Side chain by side chain: a nanobody against ribosomal protein S27a

The target is a protein listed as ribosomal protein S27a potato, from the fungal group saccharomyceta, and the sequence used may be just one domain of it.

Target sequence: MTSLYKTFFETEPLDRPVPRPRLGGDPLHLWCKTTTGKTISLKVGLLYTVDNVKSVLQDKEGIPHDQQRLIYAGKQMEDGRTLSSYKVPNNATIHLALRLAGC

Its binding site combines helical residues, including Asp51, Asn52, Ser55, Asp59 and His65, with a strand and several loops, one of which carries Leu47, Tyr48 and Thr49. The binder is a nanobody of 117 residues, numbered sequentially rather than by an antibody scheme.

Starting nanobody: EVQLVESGGGLVQPGGSLRLSCVGSGRIDSSYSMGWYRQAPGQEPEFLARIHSSGRLTYADSVKGRFTISRDLAKSTVYLQMDYLKPEDTAVYYCNAMRGYGYRMAWGQGTQVTVSS

Folding the sequences together gives this model.
């Protein structure tokens, strides 16, 4: 019996796969309404954070991330929280207000 | 498609520290947004930290001041330094990568962190 035969008798890995979060990206559509009345369609995921959403808005609309305030159900959303932590449903409307000093 | 592998989890006493690593199978460059999440049994996944493609850092309030995200682009690796660990930090920790916008998030297999005396 050589060392090659030992590799044929290895048992299954002791590790078990752990549950993974669902891959994000397409389970959530949002409508972002600006103070000017424009409505922006966003395709995001429940595990996106609020700062992810702000980055999407910056890319689509050119609005700097640090000037954005996102409001859902009367509450300003915090960057470090996921959309799922706010229980945002599919097709929800969020509001974008601009955060400019002295404005 | 990027494949991610986490490592560095294990058993640690309260007040201890761990550093998690996340290595990408492809070249992870600055166009990627890299993050960490965790999930305890019976709970929804919780965001911890992200290093954005722009270099901006975002932390969840629950870990701010204790956890630090960093990356080494030459090694295609993202780190999570976890200090002052508490039993409440016990969970499976997942690395996440995202390039562009939409639904293309990549996830690792997870690494178990257990904080117990």
């Amino acid at each position: 019996m050589t060392s090659l035969y030992k590799t044929f008798f290895e048992t299954e890995p002791l590790d078990r796969p752990v549950p993974r979060p669902r891959l994000g990206g397409d389970p959530l559509h949002l409508w972002c309404k600006t103070t000017t009345g424009k409505t922006i369609s966003l395709k995001v995921g429940l595990l996106y954070t609020v700062d992810n959403v702000k980055s999407v808005l910056q890319d689509k609309e050119g609005i700097p991330h640090d000037q954005q305030r996102l409001i859902y159900a009367g509450k300003q959303m915090e960057d470090g929280r996921t959309l799922s932590s706010y229980k945002v449903p599919n097709n929800a409307t969020i509001h974008l207000a601009l955060r400019l000093a002295g404005c | 498609e990027v494949q991610l592998v986490e490592s560095g989890g294990g058993l640690v006493q309260p007040g201890g520290s761990l550093r998690l690593s996340c290595v990408g199978s492809g070249r992870i460059d600055s166009s990627y947004s890299m993050g960490w999440y965790r999930q305890a049994p019976g709970q929804e996944p919780e965001f911890l930290a992200r290093i954005h493609s722009s270099g901006r850092l975002t932390y969840a309030d629950s870990v701010k001041g204790r956890f630090t995200i960093s990356r080494d682009l030459a090694k295609s690796t993202v780190y999570l330094q976890m200090d002052y660990l508490k039993p409440e930090d016990t969970a499976v920790y997942y690395c996440n990568a995202m390039r562009g916008y939409g639904y293309r998030m990549a996830w690792g297999q997870g690494t178990q962190v257990t904080v117990s005396s």

Each candidate makes one substitution in the parent sequence, meaning the best nanobody so far, and is compared with it. Every structure, and every gain, loss or tie, is estimated by computation rather than measured.

Q: Arg50 in the nanobody's CDR2 hydrogen-bonds to target Thr49 and Asn52 and rests against the latter. What does p.Arg50Lys do?

A: Predicted affinity is far lower, and no reliable binding pose emerges. Lysine keeps the charge but lacks arginine's flat guanidinium group, so shape and the arrangement of hydrogen-bond donors probably matter here.

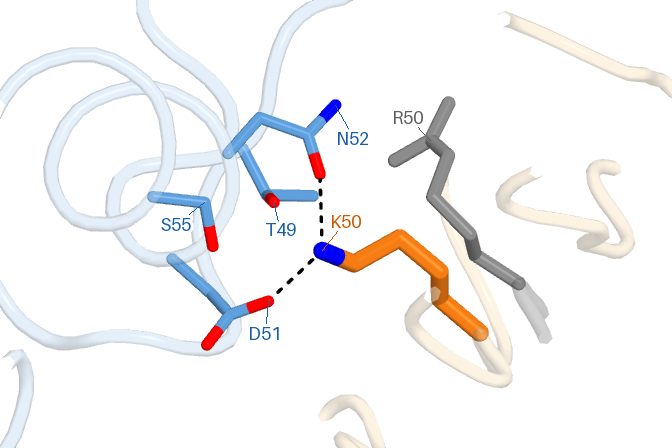
The p.Arg50Lys site, with the old side chain in gray, the new one in orange, and target Thr49, Asp51, Asn52 and Ser55 in blue. Each close-up shows one of several predicted models, with close polar atoms joined by dashes; the description keeps to bonds found in a majority of the models.

Q: Met98 in CDR3 lies against the target's Tyr48. How does p.Met98Leu compare?

A: It ranks about level with the parent sequence, which stays. Leucine also meets Tyr48, although nanobody Tyr101 loses touch with target Asp59. Either hydrophobic side chain seems adequate beside the aromatic ring.

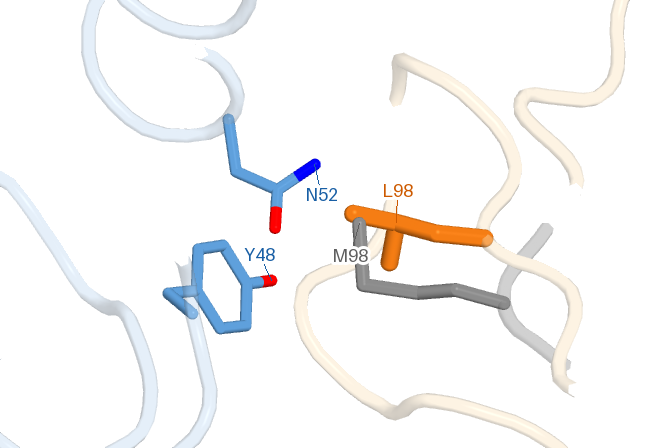
The p.Met98Leu substitution beside target Tyr48 and Asn52.

Q: Leu57 in CDR2 has no lasting contact with the target. What comes of p.Leu57Ile?

A: Predicted affinity is essentially unchanged, and the substitution is not kept. Isoleucine makes no steady contact either, so the target probably has little way to tell the two isomers apart.

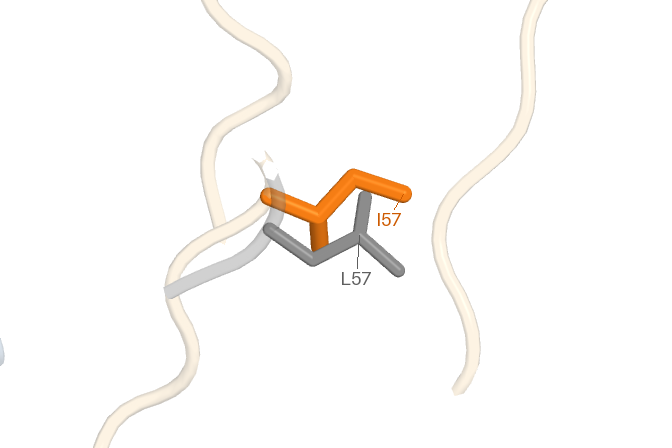
The p.Leu57Ile site, with no target residue near enough to draw.

Q: Met105 in CDR3 also leans on target Tyr48. What happens with p.Met105Glu?

A: The candidate ranks higher and becomes the parent sequence. Glutamate still lies against Tyr48, and neighboring nanobody Arg104 gains a backbone hydrogen bond to that tyrosine. Framework Trp107 trades target Pro21 for Gly24. No salt bridge to the glutamate appears, so the benefit may come from how the surrounding loop settles.

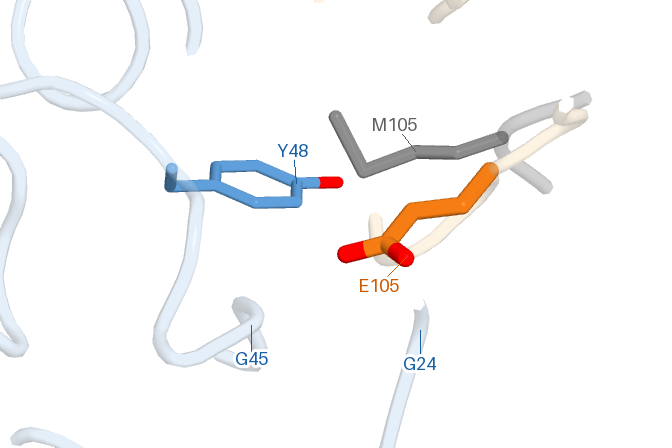
The p.Met105Glu substitution with target Gly24, Gly45 and Tyr48.

Q: With Glu105 now resting on target Tyr48, what is the effect of p.Glu105Leu?

A: Predicted affinity is much lower, so glutamate stays. The pose moves, leucine only grazes Tyr48, and the new contacts made by nanobody Arg104 and Trp107 disappear. Methionine and glutamate both lie along the ring, which suggests that a flexible chain fits better than leucine's branched end.

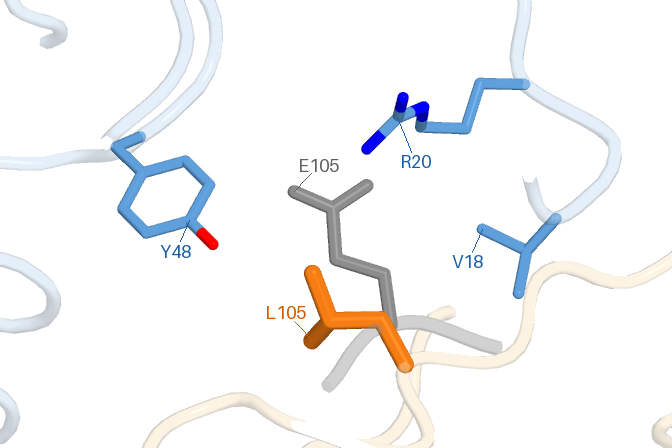
The p.Glu105Leu site with target Val18, Arg20 and Tyr48, the old binder overlaid on the new pose.

Q: Ser54 in CDR2 makes no consistent contact with the target. How does p.Ser54Asp fare?

A: It ranks higher and is carried forward. Aspartate only brushes target His65. A carboxylate near a histidine could be electrostatically favorable, but so faint a contact does not really explain the gain.

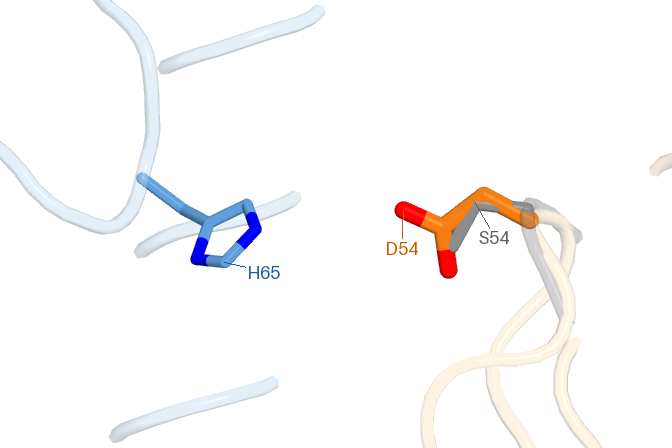
The p.Ser54Asp substitution near target His65.

Q: Gly100 in CDR3 sits just within reach of Ser55, Val56 and Asp59 on the target's helix. What follows from p.Gly100His?

A: Predicted affinity is higher, and this becomes the parent sequence. Histidine presses against those same residues and hydrogen-bonds to Asp59. The pose adjusts, bringing nanobody Met98 against target Leu47 and giving nanobody Arg99 a backbone hydrogen bond to target Tyr48. The ring probably fills space that glycine leaves empty while offering the acid a polar partner.

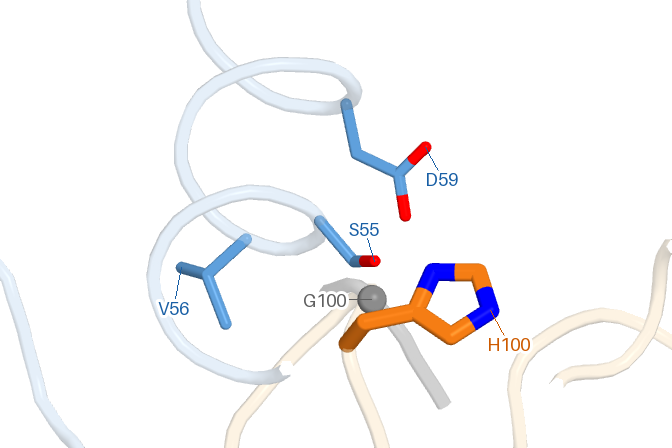
The p.Gly100His substitution with target Ser55, Val56 and Asp59.

Q: Ser33 in CDR1 hydrogen-bonds to the target's Asn52. What does p.Ser33Ile bring?

A: This candidate ranks far lower and cannot be placed on the target with confidence. Isoleucine both removes the hydroxyl and adds branched bulk, which may crowd the asparagine, but this candidate alone cannot separate the two effects.

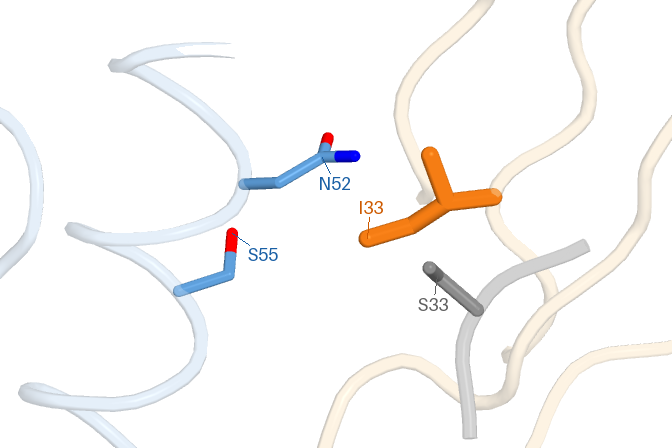
The p.Ser33Ile substitution near target Asn52 and Ser55.

Q: And p.Ser33Ala, replacing the same serine that bonds to target Asn52?

A: Predicted affinity is about the same, and serine stays. Alanine hardly reaches Asn52, the pose shifts, and nanobody Arg50 loses a salt bridge that it makes to target Asp51 in the current parent sequence. The hydroxyl therefore looks dispensable, leaving bulk as the likelier problem with isoleucine.

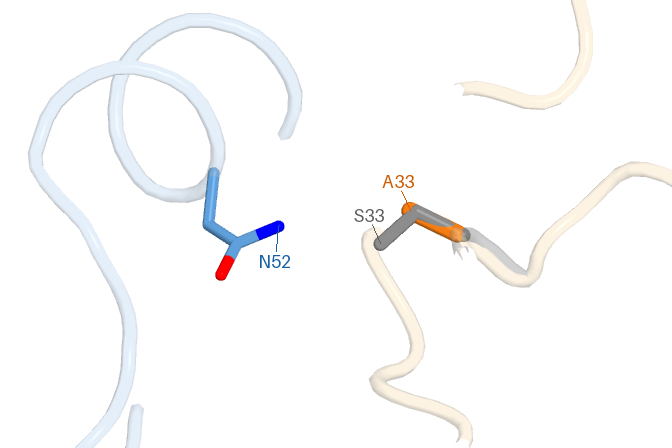
The p.Ser33Ala site and target Asn52, with the old binder superimposed on the new pose.

Q: The nanobody's His52, in CDR2, sits against target Asp51 and hydrogen-bonds to it. What is the result of p.His52Gln?

A: The candidate ranks lower. Glutamine hydrogen-bonds to target Asp51 and Ser55 but lacks the ring's close packing, and nanobody Arg50 loses both its bond to target Thr49 and its salt bridge to Asp51. The ring may help organize this polar cluster in a way that a new hydrogen bond cannot replace.

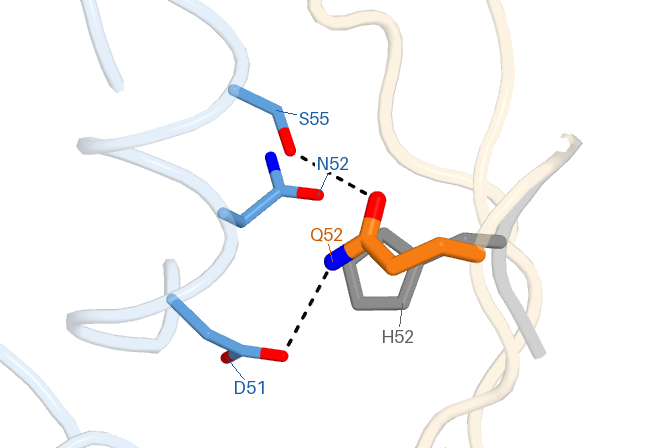
The p.His52Gln substitution among target Asp51, Asn52 and Ser55.

Q: Met98 in CDR3 now touches both Leu47 and Tyr48 of the target. Where does p.Met98Lys land?

A: It ranks far below the parent sequence, with no trustworthy pose. Given that leucine was tolerated earlier, the likely cost is burying a positive charge against a largely nonpolar patch.

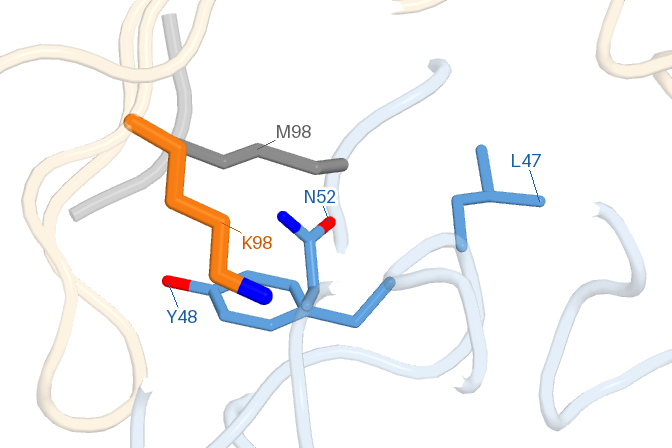
The p.Met98Lys variant overlaid on the earlier pose, with target Leu47, Tyr48 and Asn52.

Q: Arg56 in CDR2 hydrogen-bonds to target Ser55 and His65 and lies against the histidine. What about p.Arg56Val?

A: Predicted affinity is sharply lower, and the complex has no dependable arrangement. Valine is short and its side chain cannot hydrogen-bond, so it presumably fails to span these polar residues as arginine does.

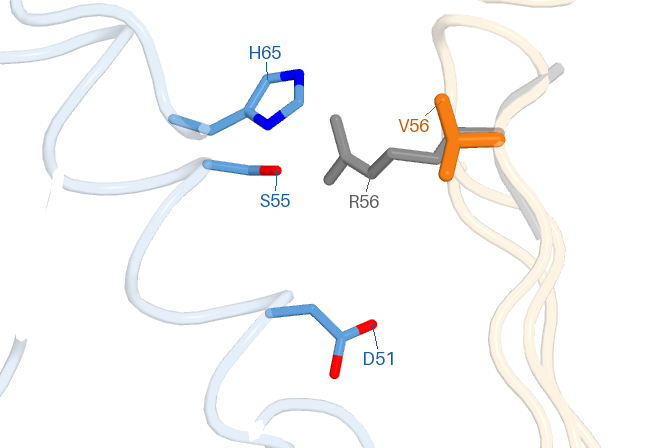
The p.Arg56Val variant placed on the earlier pose, with target Asp51, Ser55 and His65.

Q: Tyr103 in CDR3 nestles among target Pro27, Lys43, Val44 and Tyr48. How does p.Tyr103Trp do?

A: It ranks lower. Tryptophan touches the same residues, so the contacts do not account for the drop. The larger ring system may simply fit less comfortably.

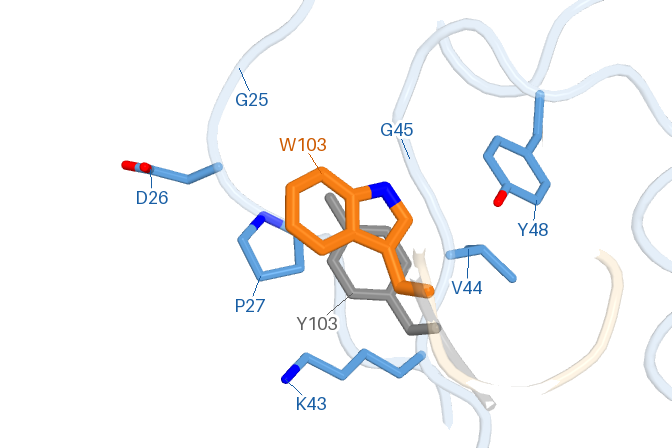
The p.Tyr103Trp substitution with target residues including Pro27, Lys43, Val44 and Tyr48.

Q: Thr58 in CDR2 hydrogen-bonds to target Asp51 and rests against both it and Asp79. What does p.Thr58Ile change?

A: Predicted affinity holds roughly steady, and threonine is retained. Isoleucine keeps the packing without the hydrogen bond, while nanobody Trp107 gains a bond to the backbone of target Leu23. The beta-branched shape that both residues share may matter more than the hydroxyl, or the distant gain may offset its loss.

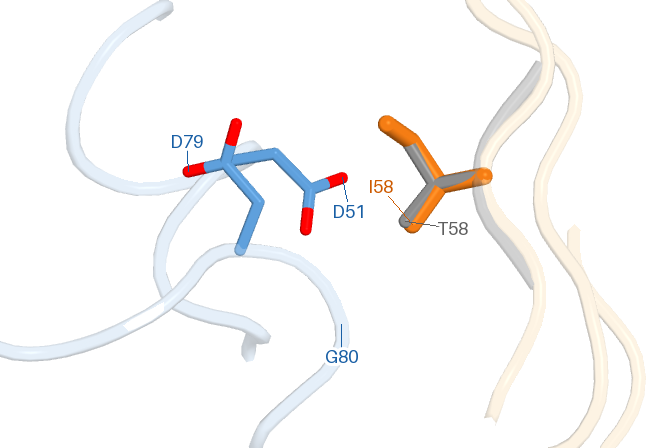
The p.Thr58Ile site with target Asp51, Asp79 and Gly80, the old binder overlaid on the new pose.

Q: Arg99 in CDR3 uses its backbone to hydrogen-bond to target Tyr48. What happens with p.Arg99Tyr?

A: Predicted affinity is lower. The pose shifts, and the new tyrosine only skims target Tyr48 and Val56. Nanobody Tyr103 picks up target Gly45, but His100 loses Val56 and Arg50 loses its salt bridge to target Asp51. A side chain can apparently influence how the loop sits even when its residue binds through the backbone.

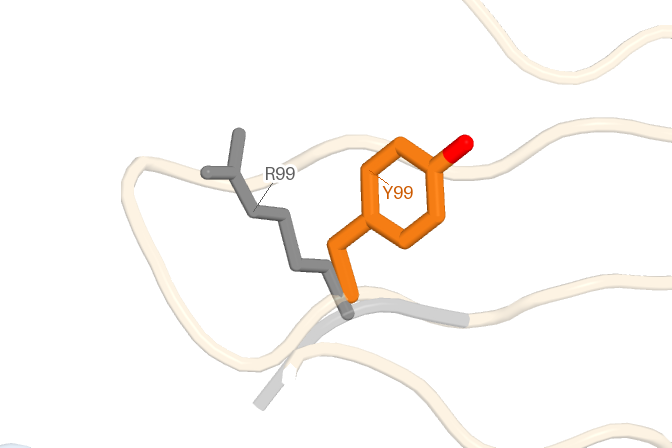
The p.Arg99Tyr site, with the old binder laid over the new pose and no target residue close enough to show.

Q: Arg50 in CDR2 now combines hydrogen bonds to target Thr49 and Asn52 with the salt bridge to Asp51. What does p.Arg50Ser do?

A: It ranks lower. Serine makes no stable contact, and the pose moves. Nanobody His52 leaves target Asp51 for Ser55, Thr58 loses target Asp79, and nanobody Arg56 takes up a salt bridge to Asp51. That rearrangement may soften the loss, though it is unclear why lysine cost more in the earlier background. Neither replacement matches arginine.

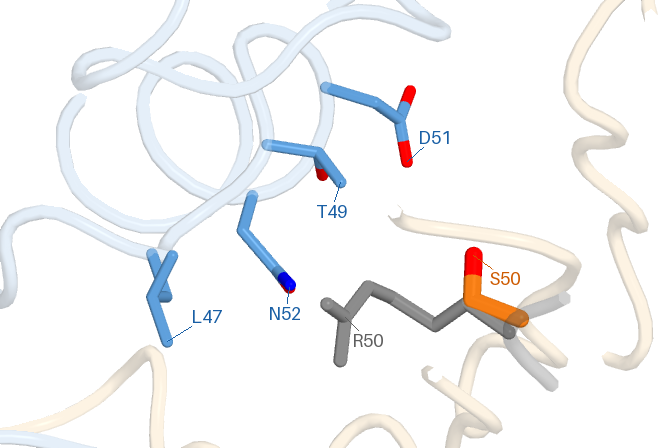
The p.Arg50Ser substitution with target Leu47, Thr49, Asp51 and Asn52.

The best design overall carries p.Ser54Asp, p.Gly100His and p.Met105Glu. It ranks far higher than the starting nanobody, and its interface is predicted with confidence.

Final nanobody: EVQLVESGGGLVQPGGSLRLSCVGSGRIDSSYSMGWYRQAPGQEPEFLARIHSDGRLTYADSVKGRFTISRDLAKSTVYLQMDYLKPEDTAVYYCNAMRHYGYREAWGQGTQVTVSS

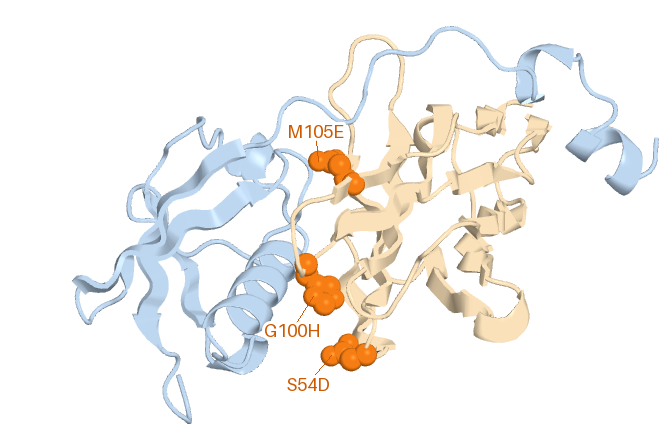
The final complex, with the target in pale blue, the nanobody in pale orange, and side chains that differ from the start as orange spheres.

So what does this target want? Around its polar Thr49, Asp51, Asn52, Ser55 and His65, the predictions favor a nanobody with arginine at 50 and 56 and histidine at 52. Position 33 should stay small, as serine or alanine, while 58 accepts threonine or isoleucine. Aspartate is preferred to serine at 54, for reasons that remain uncertain.

Around the target's Leu47 and Tyr48, the predictions favor hydrophobic methionine or leucine at nanobody position 98, tyrosine at 103 and glutamate at 105, with backbone hydrogen bonds from Arg99 and Arg104. Histidine at 100 extends the interface onto the helix at target Asp59. Framework residues Tyr37, Pro45, Phe47, Tyr94 and Trp107 also touch the target in the model, but none was varied.

The computed results argue against bulk at 33, a positive charge at 98, leucine at 105, glutamine at 52 and larger aromatic replacements at 99 or 103. They also discourage giving up arginine at 50 or 56, and at 50 even keeping the charge is not enough.